# Fitting a minibinder to a HIT family protein

How does one small protein complement a surface that is partly greasy and partly charged? This site on a HIT family protein from Alphaproteobacteria combines strands bearing aliphatic and aromatic side chains with loops carrying acids and histidines. Burying the former is generally favorable, while burying the latter strips away water that new partners must replace.

The target sequence: MLIDKPIGRLTNFYLLGSIEPDRPAQSLVVPFRHMATLFELNSAEWAELGNALQVAKSFLDPFRPSGWTIGWNVGAIAGQEVFHAHLHVVARFAEEPTAGRGIHALFRTP

The starting 92-residue minibinder: MSASARIVEVDGVRWVVFDVERPDAPPVRFLVLPLDGHPAAFRVPAGGEVENPSPENGAELVPFPKELRDRLLREARELAEEFARLLLEAAR

Predicted complex (target, then binder):
Amino acid sequence: MLIDKPIGRLTNFYLLGSIEPDRPAQSLVVPFRHMATLFELNSAEWAELGNALQVAKSFLDPFRPSGWTIGWNVGAIAGQEVFHAHLHVVARFAEEPTAGRGIHALFRTP
Amino acid sequence: MSASARIVEVDGVRWVVFDVERPDAPPVRFLVLPLDGHPAAFRVPAGGEVENPSPENGAELVPFPKELRDRLLREARELAEEFARLLLEAAR
Repeated sequence: MLIDKPIGRLTNFYLLGSIEPDRPAQSLVVPFRHMATLFELNSAEWAELGNALQVAKSFLDPFRPSGWTIGWNVGAIAGQEVFHAHLHVVARFAEEPTAGRGIHALFRTP
Repeated sequence: MSASARIVEVDGVRWVVFDVERPDAPPVRFLVLPLDGHPAAFRVPAGGEVENPSPENGAELVPFPKELRDRLLREARELAEEFARLLLEAAR
């Protein structure tokens, strides 16, 4: 059974992790301060984001991903469903059904 | 134990708020943001106006029970006591 629990907190962000058999393994980096998108992060938040990303990655490293897809969905048309900014850190594996399909797949016909 | 759940909008973002009363323990409040893939849950001081969690307002990040993740928006208000029981257990 996968464990669904908080990874930790930093000064400006809190971090969550999720590992499940039927969903992508991911960490989320989430600012405490409310804003809808990353474009509204302040300078202190931007300065801390690199460390936050490393902590989020470290939660997933023990699962030995083959790669990473890292990004923000910004706006409803881009798939944002909750309008509080959150960074997805998604572990990718060679055996997953969507291996090799990353952000560039958006520019291809279904 | 008794609990209620309601949806509260703070700065355009909807939180699911659980207020929990226990006969032999202090009341607690949980705030849950249904982030894509992993709801973020905080234990906060009971009572008062709902505020965004922060390091300064006593908010404590707690685990969110896996079995409730896809049920949160649909079921929390009608099954608030089941949700509260599982949230309390996960937060131990």

All structures here are modeled, so every effect on binding is a prediction rather than a measurement. Each design mutates the reference, meaning the best design so far, and is compared with it. Residues belong to the binder unless marked as the target's.

## The strands and their neighboring loops

Problem: Do L35D and K66P make the binder stick better?

Solution: No, predicted binding is far worse. Strand residue L35 sits against target L28, V30, V82 and H86, and helix residue K66 against target L2, D4 and E20. The mutant cannot be placed reliably. A charge in a greasy patch and a proline in a helix are both plausible causes.

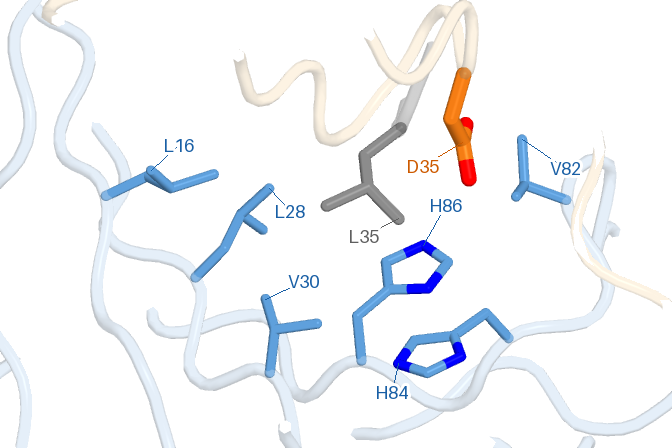
L35D laid onto the earlier pose, with the old side chain gray, the new one orange, and target residues including L28, V30 and V82 blue. These views use one predicted model apiece and draw its polar contacts as dashes; the discussion ignores those that don't recur across predictions.

Problem: Does the design with E51R and N52H bind less well than the reference?

Solution: No, it is predicted to bind far better and becomes the reference. Loop residue N52 only grazes target H34, whereas H52 rests against it, perhaps because a ring offers more surface. Position 51 makes no lasting contact before or after, and E89 gains one with target M1. Neither mutation can take sole credit.

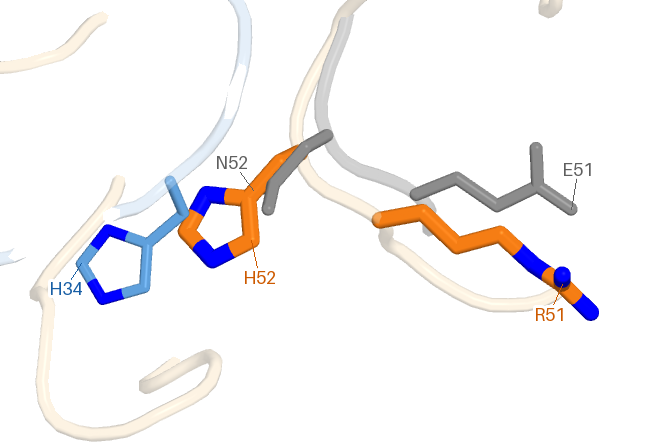
N52H and E51R, shown with target H34.

Problem: How does binding shift, if at all, with H38L and E89Q?

Solution: It shifts sharply downward in the prediction. Leucine keeps H38's contacts with target L16, G17 and S18 and adds target L28, but loses target D4 and a hydrogen bond to the target's G17 backbone. Q89 also lets go of target M1. Position 38 may need a polar group, though the effects are entangled.

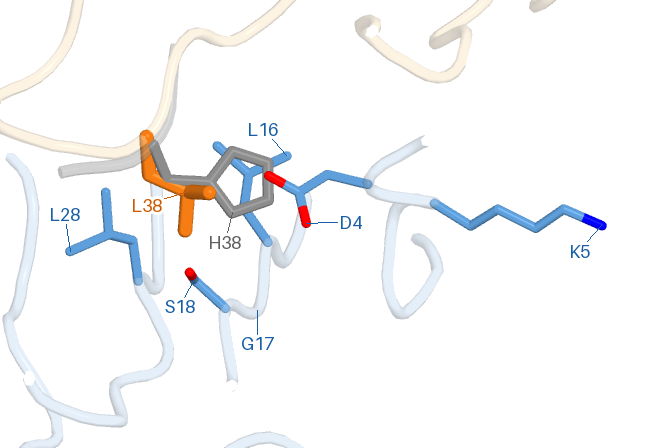
H38L with target D4, L16, G17, S18 and L28.

Problem: Does L33N tighten the binder's hold?

Solution: No, the modeled hold is much weaker. L33 lies against target V82 and H84, and with asparagine no dependable binding arrangement emerges. A polar amide probably makes a poor substitute for leucine's hydrocarbon surface.

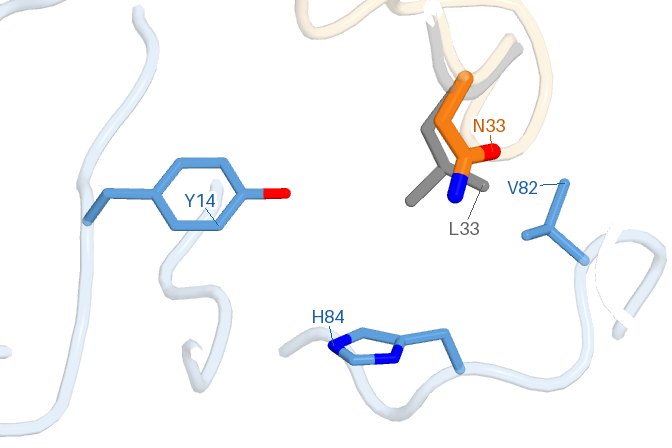
L33N with target Y14, V82 and H84.

Problem: Does the L61F design bind less well?

Solution: Yes, it is expected to bind far less well. Loop residue L61 nestles among target P6, Y14 and L16, while the mutant's placement is uncertain. Both side chains are hydrophobic, which suggests that shape matters here.

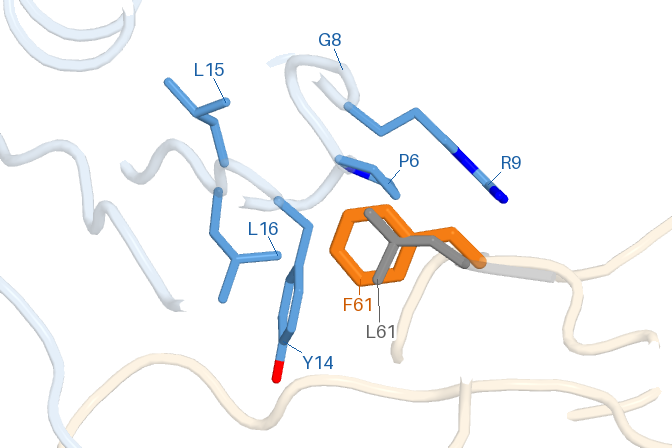
L61F with target residues including P6, Y14 and L16.

## The loop and helix beside the target's N-terminus

Problem: Which way, if any, does binding move with V62W and F64H?

Solution: Predicted binding moves down. W62 only brushes target P6, as valine does. H64 keeps the backbone hydrogen bond to target D4 and adds contact with it. Meanwhile, H38 trades target D4, L16 and the G17 hydrogen bond for target Q26 and L28. These contacts reveal no clear cause.

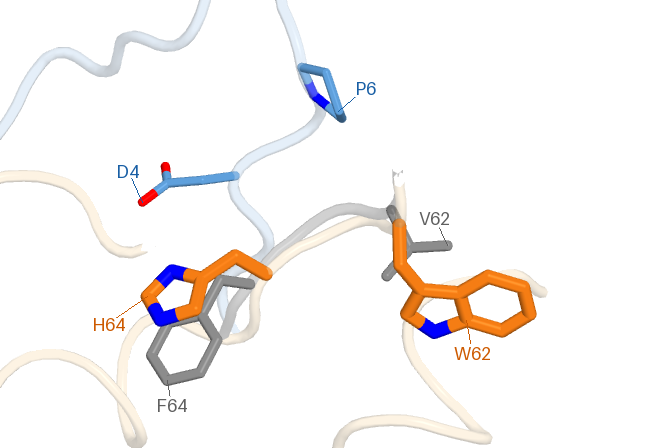
F64H and V62W with target D4 and P6.

Problem: Do L61I and K66E improve binding?

Solution: No, computed binding is far worse. I61 retains target P6 and Y14 but loses L16. In the reference, K66 forms a salt bridge with target D4 and hydrogen bonds to the backbones of target L2 and I19; E66 keeps only a contact with target I3. Charge reversal near an acid and altered branching could both contribute.

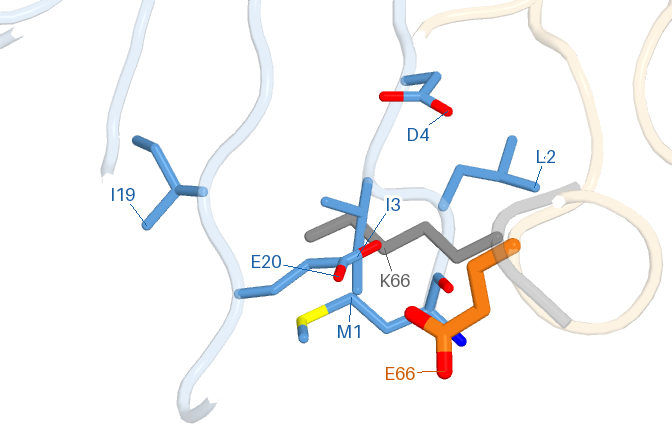
K66E with target residues including L2, I3, D4 and E20.

Problem: Is the R69F design a weaker binder than the reference?

Solution: Yes, it is predicted to be weaker. Helix residue R69 forms salt bridges with target D4 and E20, while phenylalanine merely leans on target K5. Those charge pairs apparently outweigh the cost of sitting near the positive target R23.

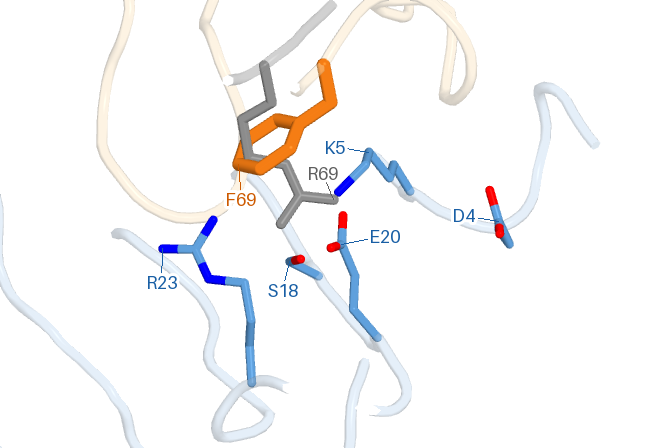
R69F with target D4, K5, E20 and R23.

Problem: What happens to binding with P65V and R69K?

Solution: It falls steeply in the model. P65 contacts target M1, whereas V65 only skims target I3. K69 stays near target R23 but loses both salt bridges, and K66 loses packing against target L2 and I3. Keeping a positive charge does not preserve arginine's contacts here, although P65V may share the blame.

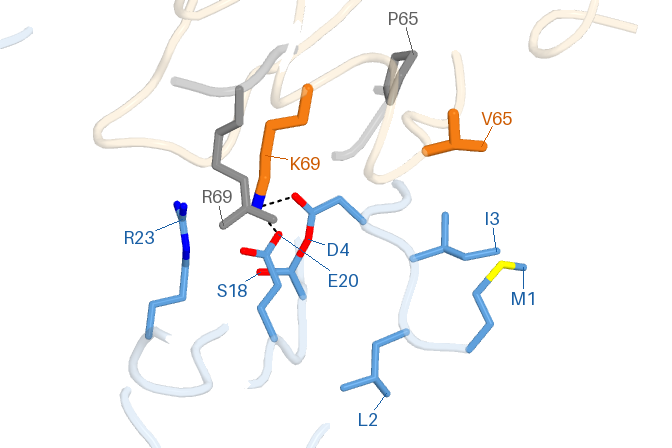
R69K and P65V with target residues including M1, D4, E20 and R23.

Problem: Do P55Y and F64W help the binder stick?

Solution: No, predicted binding is much worse. P55 fits against target R9 and F32, and F64's backbone bonds to that of target D4. The mutant has no trustworthy pose, so crowding by either larger ring is only a guess.

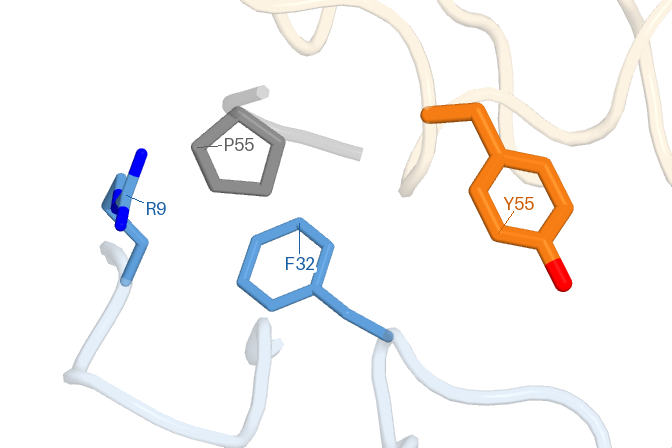
P55Y laid onto the earlier pose, with target R9 and F32.

## The fourth strand and the helix

Problem: Does the P39F design bind less well than the reference?

Solution: No, it is predicted to bind better and becomes the reference, retaining E51R and N52H. P39 makes only glancing contact with target D4 and L16, while F39 hydrogen bonds through its backbone to target D4. Proline lacks a backbone NH, so the gain may owe more to removing proline than to adding an aromatic ring. D36 also gains a hydrogen bond to target H86, and H38 switches its hydrogen bond from target G17 to D4.

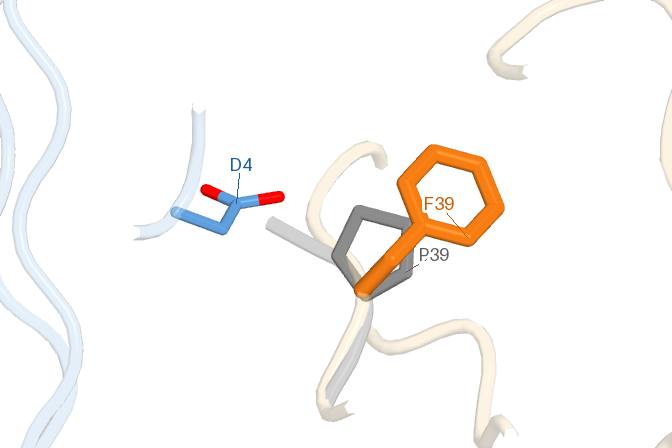
P39F with target D4.

Problem: How does binding respond to F64I and L73F?

Solution: Modeled binding declines. I64 preserves both the packing and the backbone hydrogen bond that F64 now makes with target I3, and position 73 has no stable target contact either way. L35 loses target V82 while other contacts form nearby, leaving the decline largely unexplained.

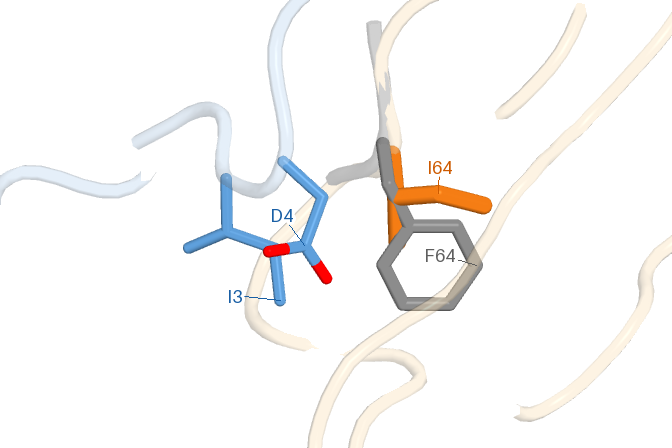
F64I with target I3 and D4.

Problem: Does A40P strengthen binding?

Solution: No, it weakens predicted binding. Proline keeps alanine's contact with target Y14 and adds target L16, but L35 loses target L28. Proline's constrained backbone may suit this strand poorly.

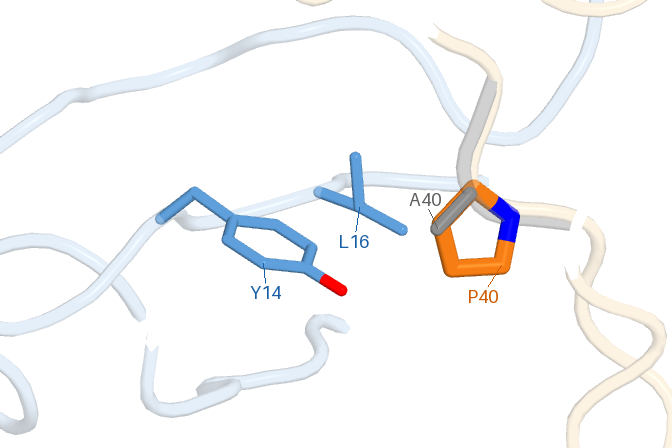
A40P with target Y14 and L16.

Problem: Does the design with F39E and A40L bind less well?

Solution: Yes, far less well by prediction, and its position on the target is unresolved. In the reference, F39 bonds to target D4 and A40 touches target Y14. Glutamate might repel that aspartate, or leucine might overfill alanine's space.

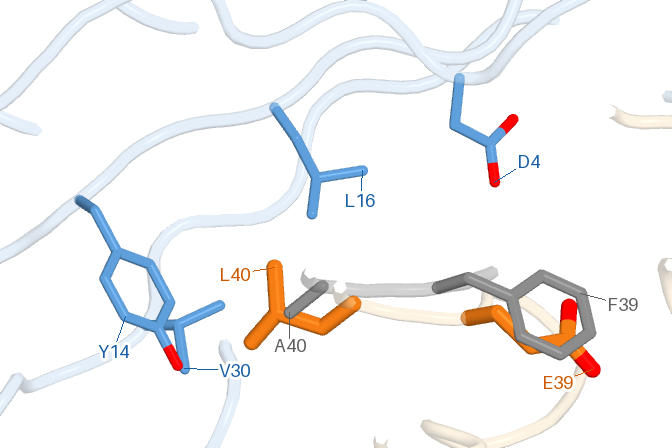
A40L and F39E with target D4, Y14, L16 and V30.

Problem: How does binding shift, if at all, with F42Y?

Solution: Computed binding drops sharply. F42 touches both target Y14 and F32, while tyrosine keeps only the first. Some contacts form elsewhere, but A40 loses target Y14 and L35 loses target V30. The added hydroxyl probably fits poorly in this aromatic cluster.

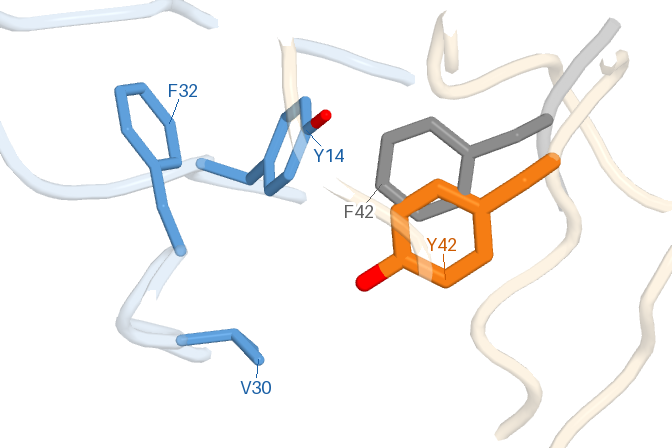
F42Y with target Y14, V30 and F32.

Problem: Do A40F and R69Y give a better grip on the target?

Solution: No, the expected grip is far worse. A40 adjoins target Y14, and R69 pairs with target E20, but the mutant yields no convincing complex. Excess bulk at 40, lost charge at 69, or both could be responsible.

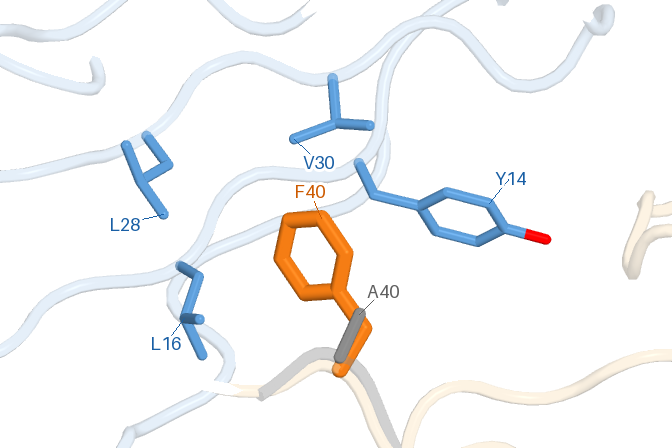
A40F with target Y14, L16, L28 and V30.

## What this target wants

The best design carries P39F, E51R and N52H, and is predicted to bind far better than the start, with a confidently modeled interface.

Its sequence: MSASARIVEVDGVRWVVFDVERPDAPPVRFLVLPLDGHFAAFRVPAGGEVRHPSPENGAELVPFPKELRDRLLREARELAEEFARLLLEAAR

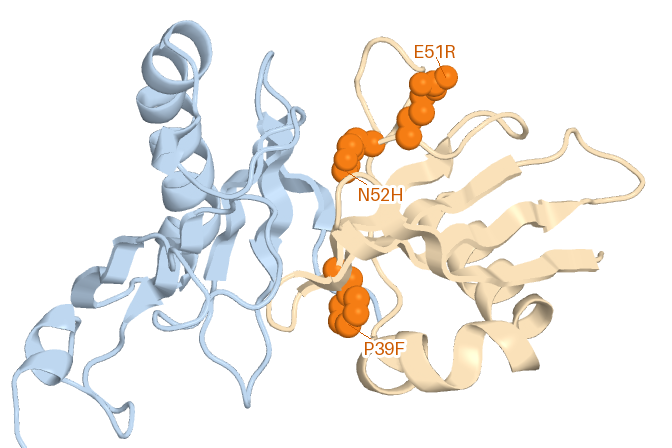
The whole final complex, with the target pale blue, the binder pale orange and the side chains changed by P39F, E51R and N52H as orange spheres.

The predictions favor a closely fitted hydrophobic center: L35 against target L28, V30 and V82, small A40 against target Y14, F42 against target Y14 and F32, and L61 among target P6, Y14 and L16. Leucine also beats asparagine at 33, although it is not among the final contacts.

Around that center, they favor H52 against target H34, introduced together with R51, and compact P55 beside target R9 and F32. Target D4 takes hydrogen bonds from H38 and the backbone of F39. The backbones of F64 and K66 pair with the target's N-terminus, while positive K66 and R69 meet target E20.

The predictions argue against polar groups in the hydrophobic center, proline at 39 or 40, a ring at 61, and giving up arginine at 69. Bulk at 40 and acids at 39 or 66 also look unfavorable, though that evidence comes only from paired mutations.